# Side-chain changes in a nanobody designed against a Neisseriaceae phage-associated protein

The target is a phage-associated protein from Neisseriaceae, or possibly one domain of it.

Target sequence: MIKQFEIHGGVKKQLQAYLDAQNTDLKTAMDSEPLNREVAAIVHDGLPAMVKKIYSLEKMQKFFWEKKDLMVEFVAARLAAAEKKPKGSKNTNQKKR

The site is largely helical, with nonpolar and aromatic side chains bordered by loops and basic residues. The binder is a 122-residue nanobody (VHH).

Starting design: DVQLVESGGGSVQAGGSLRLSCAASGRIEDIFLVAWFRQAPGKEREFVVAIILLARDASYADSVKGRFTISVDNAKDTVYLQMNSLKPEDTAVYYCAAFELHLGDPDATDYWGLGTQVTVSS

Modelled complex:
Amino acid sequence: MIKQFEIHGGVKKQLQAYLDAQNTDLKTAMDSEPLNREVAAIVHDGLPAMVKKIYSLEKMQKFFWEKKDLMVEFVAARLAAAEKKPKGSKNTNQKKR
Amino acid sequence: DVQLVESGGGSVQAGGSLRLSCAASGRIEDIFLVAWFRQAPGKEREFVVAIILLARDASYADSVKGRFTISVDNAKDTVYLQMNSLKPEDTAVYYCAAFELHLGDPDATDYWGLGTQVTVSS
Repeated sequence: MIKQFEIHGGVKKQLQAYLDAQNTDLKTAMDSEPLNREVAAIVHDGLPAMVKKIYSLEKMQKFFWEKKDLMVEFVAARLAAAEKKPKGSKNTNQKKR
Repeated sequence: DVQLVESGGGSVQAGGSLRLSCAASGRIEDIFLVAWFRQAPGKEREFVVAIILLARDASYADSVKGRFTISVDNAKDTVYLQMNSLKPEDTAVYYCAAFELHLGDPDATDYWGLGTQVTVSS
């Protein structure tokens, strides 16, 4: 059972708080290198500890900036999907149990 | 959900090679990172290698650098671990794991295979 690898609660809160503090949305923030670097740091901090030991923050920041359009799409889709797919809530699949 | 199935394990003499496969199925488009871990009897599970799929960039544990190579075949939705110059201390059950970047879904952040045995005889 690998529950300690979950990143959703801390990363989502930190990312939303950061974007709110910058008075911006994710896409706009990712187009700014200083803000992109901070978004990358938030995501990296939420990765499993064993992964963080070997995949450095600097590597992730470089990747986030070099592939920013791809990363914006990937992160935004995960943020939106999480809001529209509550665990066991509504009807039509994945009702709250 | 994502299902992972490892294969390719077996027995080999020291100095030999094996190639492990991790075949993924299900909602695999959400996977951010794939890693291999291993666990020998009586030992804790240890990290072997991880790859961020979008970057095609991998990081290896020091104990396997230069001997192991991870690769991805998108057409088959499969990740491979080529293991060369095998040593008896590489003997373990090898597990493939996939990690999603789920920012708001608390129950679907990682997936694990059941493992495949690798045995290296001296």

All structures and outcomes here are computed, and none is measured. Numbering runs sequentially along each chain, with no antibody scheme. Every change is in the binder and is judged against the best design so far.

## Round 1: L101P

L101, in CDR3, packs against target I7, V43 and F74. With L101P, the binder is expected to bind about as before, and the change is not kept. The pose shifts, and proline meets target V43 and L47 while binder F32 also reaches V43. These nonpolar contacts probably offset those lost.

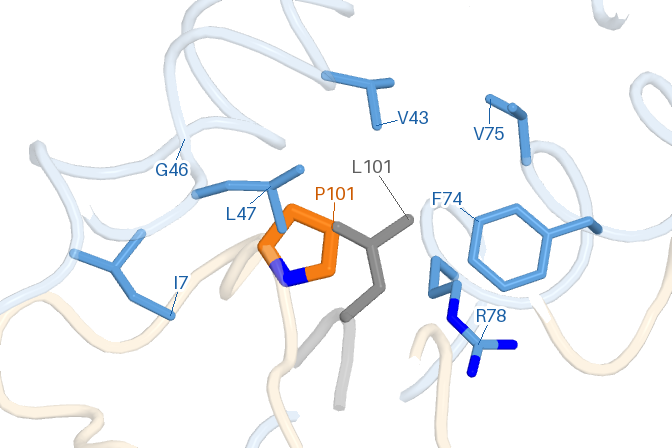
L101P near target V43, L47 and F74, with the old side chain gray, the new one orange and target residues blue. Only one of the repeated predictions is pictured each time, with dashes for its possible hydrogen bonds; some don't hold up in repeat predictions, and the text doesn't count them.

## Round 2: S59G

In CDR2, S59 rests on target I54 and hydrogen-bonds to its backbone and to target K59. Once S59G is made, the predicted grip is about as tight, and serine stays. Glycine only grazes these residues in a shifted pose, suggesting that the serine's bonds are dispensable.

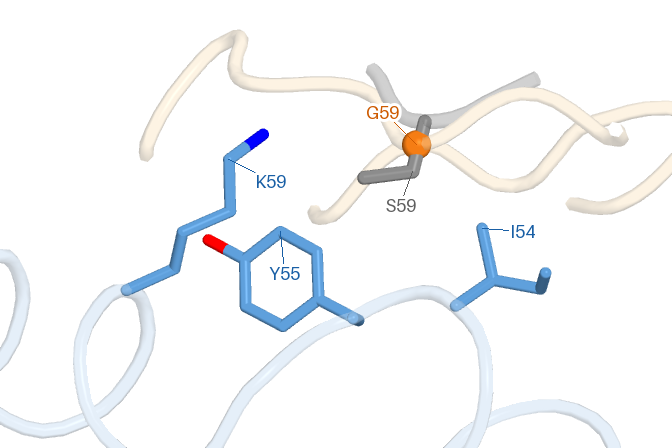
S59G beside target I54, Y55 and K59.

## Round 3: I52P, F99P, L101F, D107R

I52 in CDR2 lies against target Y55 and F63. In CDR3, F99 grazes target P48, L101 contacts I7, V43 and F74, and D107 forms a salt bridge with K87. The combination is predicted to reduce affinity and is dropped. No reliable pose emerges. The prolines could distort the loops and the charge reversal could repel target K87, but no cause is isolated.

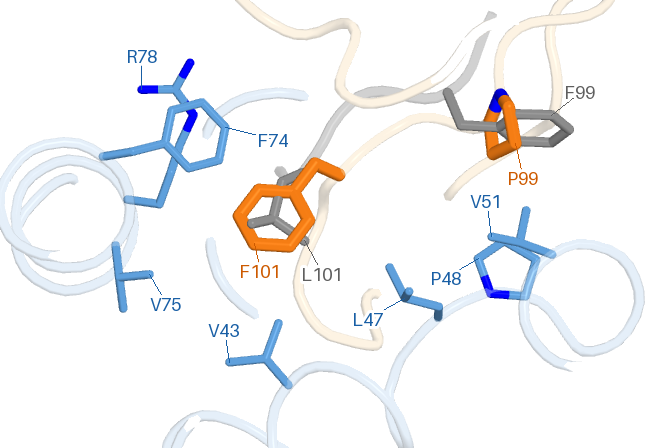
L101F and F99P near target V43, P48 and F74.

## Round 4: I52W, D110E

I52 contacts target Y55 and F63, while D110 in CDR3 has no lasting partner. With both changes, the binder is expected to bind more avidly, and this becomes the best design so far. In a shifted pose, W52 adds packing on target M60 and a backbone hydrogen bond to Y55, while E110 only brushes P48 and M50. The large indole seems suited to this aromatic patch, although neither change is tested alone.

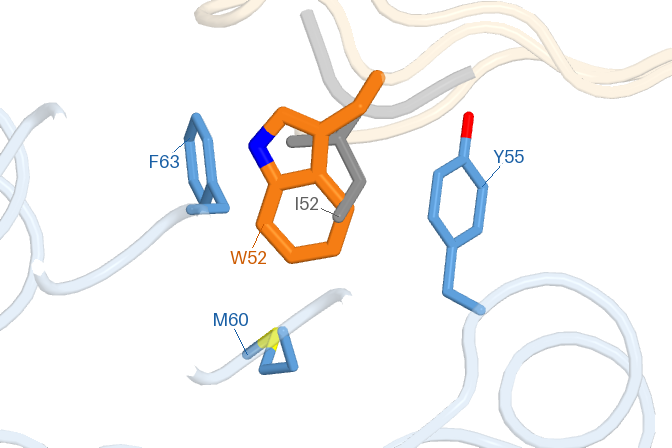
I52W among target Y55, M60 and F63.

## Round 5: L33I, L103N, D107S, A108T

L33 in CDR1 touches target Y55. In CDR3, L103 packs on target V11, V43 and R78 and pairs backbones with K12, D107 contacts V11 and G46, and A108 meets P48. The predicted grip loosens, and the set is discarded. The pose moves: I33 still touches target Y55, but N103 barely reaches the target, and S107 and T108 lose steady contact. Loss of CDR3 packing is a likely cause.

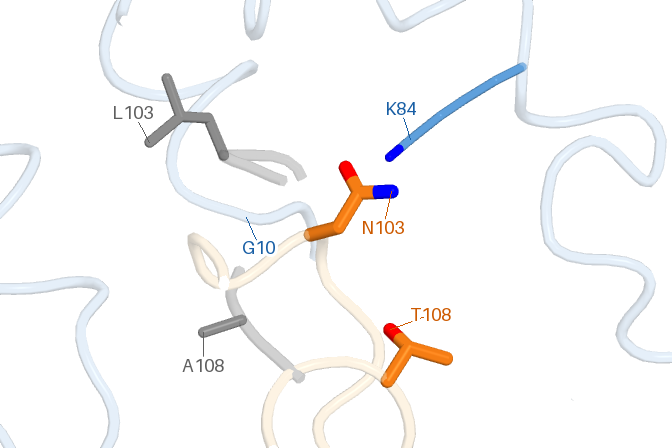
L103N and A108T with target G10 and K84, the old binder overlaid on the new pose.

## Round 6: A55I

A55, in CDR2, touches target F63. A55I is predicted to enhance affinity and is carried forward. Isoleucine keeps that contact and reaches target K67, plausibly covering nonpolar surface that alanine is too short to span.

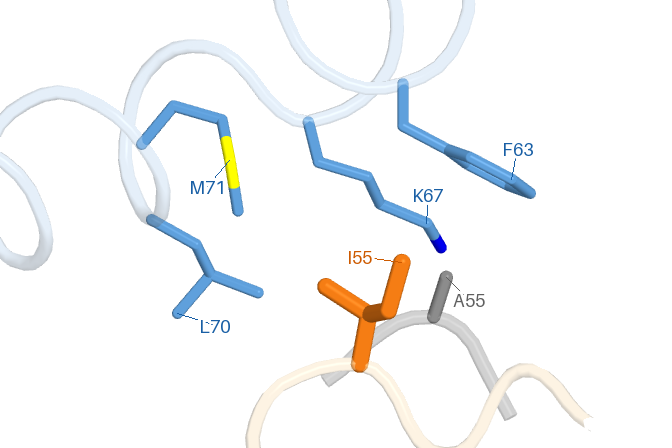
A55I near target F63, K67 and L70.

## Round 7: L103P

L103 sits against target V11, V43, V75 and R78, with a backbone bond to K12. With L103P, the binder is predicted to bind less avidly, so leucine stays. The pose shifts, and proline merely skims target G10 and V11. Its compact ring probably cannot replace leucine's reach.

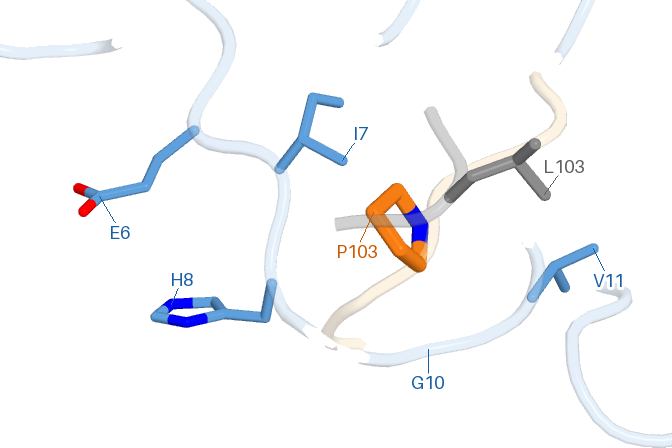
L103P near target G10 and V11, the old binder overlaid on the new pose.

## Round 8: D30E, L33K

In CDR1, D30 makes a backbone hydrogen bond to target R78, and L33 rests on target V51 and Y55. Once both changes are made, the expected grip is far looser, and neither is retained. The complex cannot be placed with confidence. A charged lysine on a nonpolar patch may be responsible, but D30E cannot be excluded.

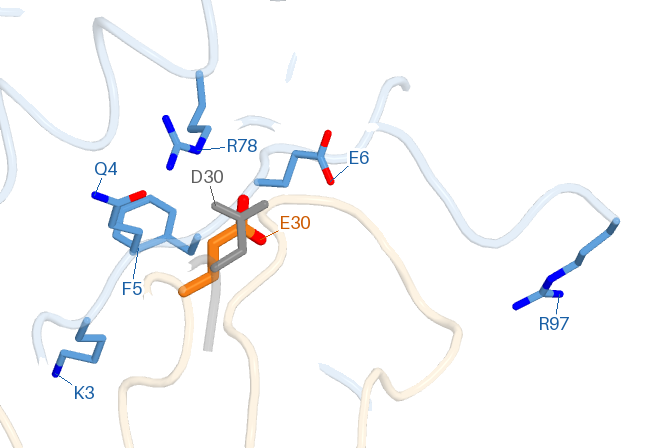
D30E with target K3, F5 and R78.

## Round 9: E110W

E110 lightly touches target P48 and M50. E110W is predicted to reduce affinity and is set aside. Tryptophan packs on target M50 and V51, but the pose shifts, and binder F32 and L33 lose target L47 and V51, respectively. The new bulk appears to come at the expense of CDR1.

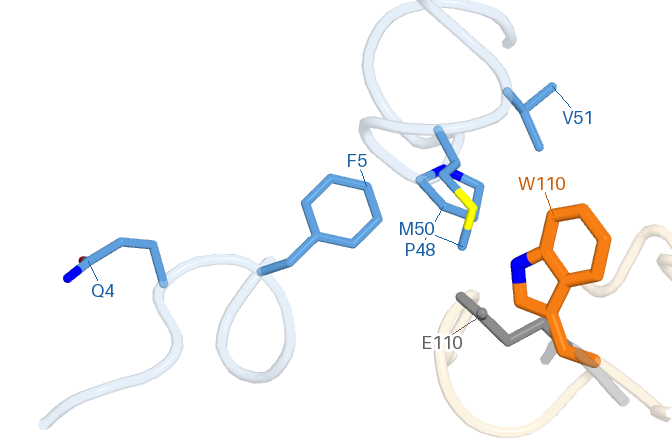
E110W beside target P48, M50 and V51.

## Round 10: L103P, A108K

L103 holds target V11, V43, V75, R78 and the K12 backbone, and A108 touches target P48. With this pair, the binder is expected to bind less avidly, and both are dropped. In a shifted pose, P103 only grazes target G10 and K108 finds no steady partner. Because L103P is unfavorable alone, the lysine's effect is unclear.

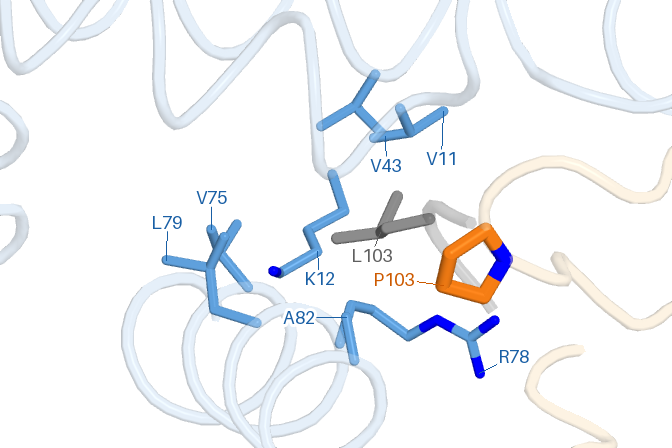
L103P with target V11, V43, V75 and R78.

## Round 11: W52Y, D105Q

W52 now spans target Y55, M60, F63, F64, M71 and F74, whereas D105 in CDR3 has no stable contact. The modelled grip becomes far looser, and the pair is rejected. No dependable pose results. Tyrosine, smaller and more polar, may fill the patch poorly, although D105Q could contribute.

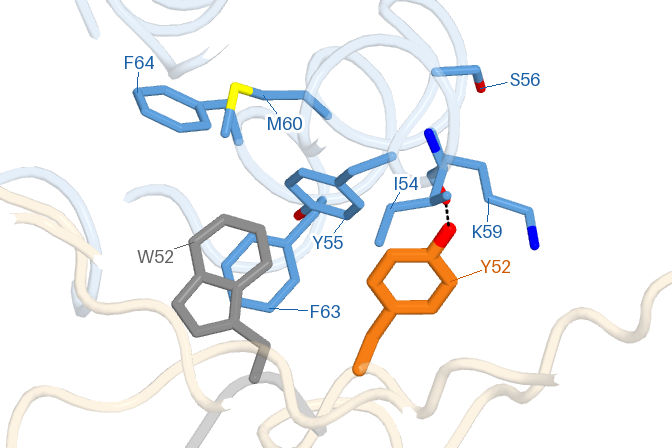
W52Y near target Y55, M60, F63 and F64.

## Round 12: D105P

D105 makes no lasting contact with the target. D105P is predicted to enhance affinity and joins the best design so far. Proline only brushes target G9 and G10, but binder L103 gains a backbone bond with target V11. Proline may stiffen CDR3 in a shape suited to that pairing.

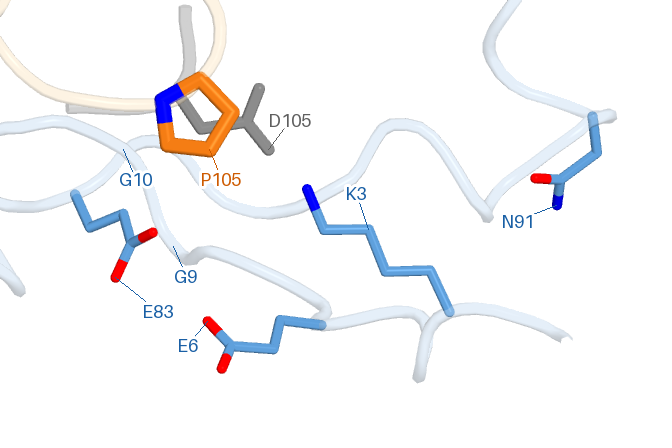
D105P near target G9, G10 and E83.

## Round 13: L103P

L103 now pairs backbones with target V11 and K12 and packs on both, as well as on R78. With L103P, the binder is predicted to bind less avidly, and leucine is again retained. Proline preserves backbone bonding and touches target K12 and A81, but gives up packing on V11 and R78. This suggests that the leucine side chain itself matters.

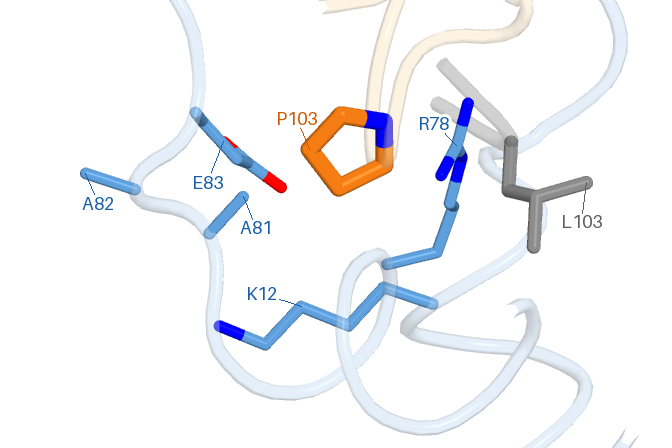
L103P near target K12, R78 and A81, the old binder overlaid on the new pose.

## Round 14: E29S, L53I, D57H, H102I

E29 in CDR1 and L53 in CDR2 lack steady partners. D57 in CDR2 hydrogen-bonds to target Y55 and forms a salt bridge with K59, while H102 in CDR3 grazes target R78. Once these changes are made, the predicted grip tightens, and all are carried forward. H57 loses the salt bridge but keeps the hydrogen bonds and packs on target Y55 and F63. I102 meets target K84, while S29 and I53 remain without steady contact. Added packing may explain the gain, though no single change can be credited.

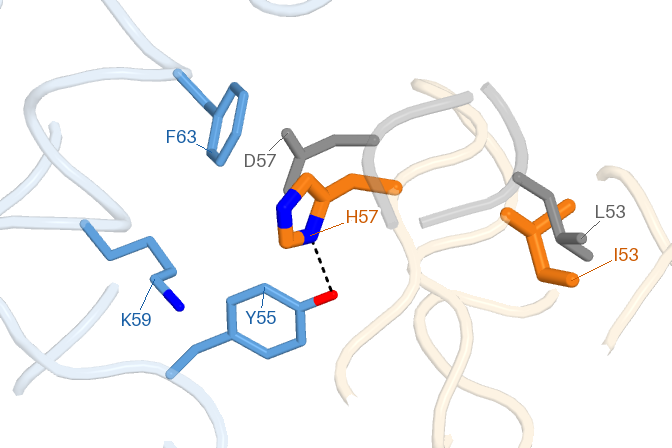
D57H and L53I with target Y55, K59 and F63.

## Round 15: S59Y

S59 now only skims target I54 and Y55. S59Y is predicted to reduce affinity sharply and is not kept. Tyrosine packs on target I54, Y55 and K59 and hydrogen-bonds to K59, but the pose shifts and binder D30, F32 and L33 each lose a contact. Since glycine is tolerated here, bulk is the likely problem.

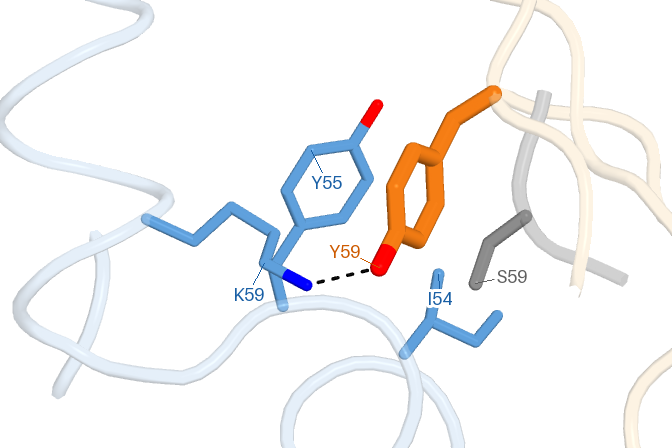
S59Y beside target I54, Y55 and K59.

## Round 16: H57E, L101W, D107Q, A108W

H57 engages target Y55 and F63, and L101 contacts L47, F74 and R78. D107 lies against target G10, V11 and G46, and A108 against P48. With these changes, the binder is expected to bind far less avidly, and all are discarded. E57 stops packing on target Y55, and Q107 on V11 and G46. W101 trades target L47 for V43 and V75, and W108 adds G46 and L47. Binder F32, L103 and W112 each lose a contact, perhaps through crowding by the new tryptophans.

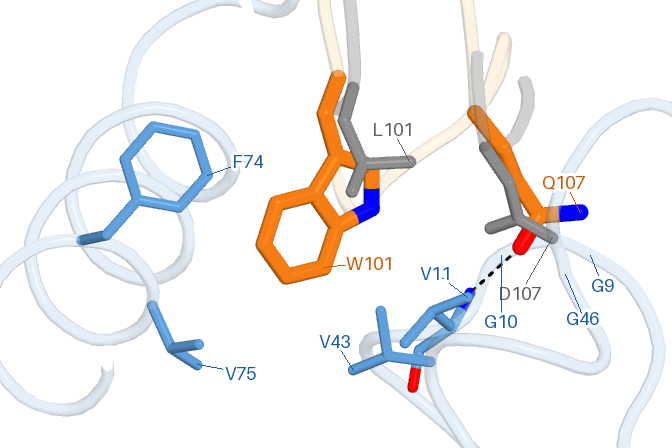
L101W and D107Q near target G10, V11, V43 and F74.

## Round 17: I55Y, H57F, I102Y, L103W

I55 touches target F63 and K67, H57 engages Y55 and F63, and I102 meets K84. L103 packs on target V11, V43, V75 and R78 and bonds to the K12 backbone. The predicted grip is far looser, and the set is dropped. The pose shifts, and binder Y55 moves to target L70, M71 and F74. F57 loses a hydrogen bond, Y102 barely reaches the target, and W103 keeps its packing but loses the backbone bond. Together, the aromatic rings may be too bulky for the original fit.

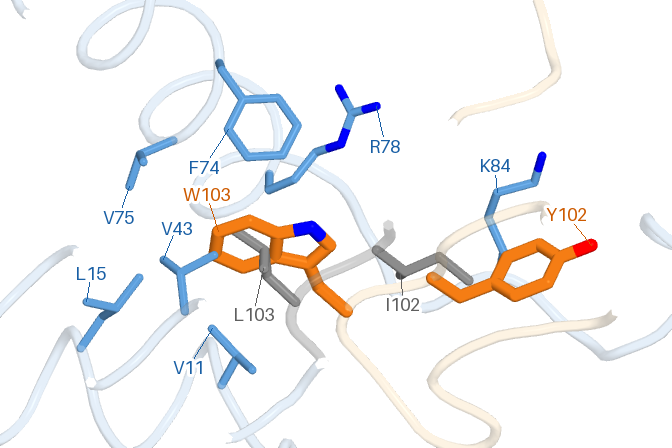
L103W and I102Y near target V11, V43, R78 and K84.

## Round 18: F99Y, D107G

F99 rests on target M50 and V51. D107 contacts target G10, V11 and G46 and hydrogen-bonds to the V11 backbone. The pair is predicted to reduce affinity and is not retained. Y99 keeps only V51, and G107 has no steady contact. Either loss could account for the result.

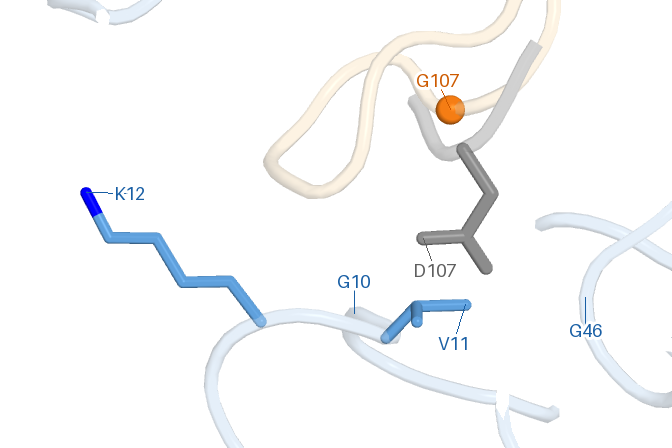
D107G near target G10, V11 and G46.

## Final design and what the target favors

The best design overall comes from round 14 and carries E29S, I52W, L53I, A55I, D57H, H102I, D105P and D110E. It has a confidently modelled interface and is predicted to bind far better than the starting design.

Final design: DVQLVESGGGSVQAGGSLRLSCAASGRISDIFLVAWFRQAPGKEREFVVAIWILIRHASYADSVKGRFTISVDNAKDTVYLQMNSLKPEDTAVYYCAAFELILGPPDATEYWGLGTQVTVSS

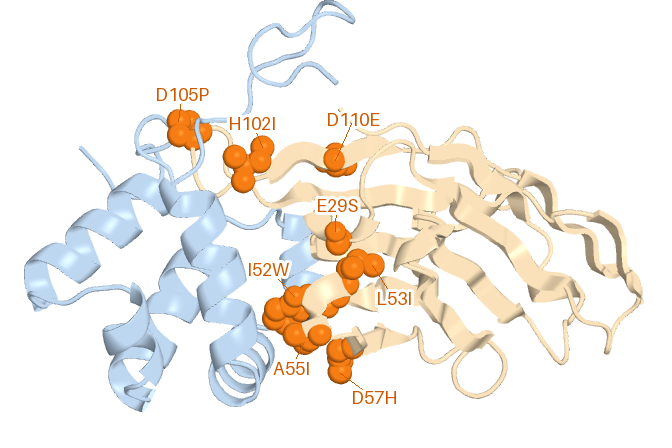
The final complex, with the target pale blue, the binder pale orange and side chains that differ from the start as orange spheres.

In CDR2, the predictions favor nonpolar coverage around target Y55, M60 and F63: tryptophan at binder position 52, isoleucine at 55 and a ring that can hydrogen-bond at 57. Of these, only I55 is tested alone. In CDR3, they favor leucine at 103 against target V11, V43, V75 and R78, with proline at 105 apparently supporting the loop. Binder D107 by target V11 and A108 on P48 seem worth keeping, though they are changed only in combinations. Binder F32, L33 and F99 supply nonpolar contacts across target L47, M50 and V51.

The predictions disfavor proline at binder position 103, large aromatic side chains at 59 and 110 and, less certainly, charge at 33. Extra bulk fares poorly where it shifts the pose and costs CDR1 its contacts.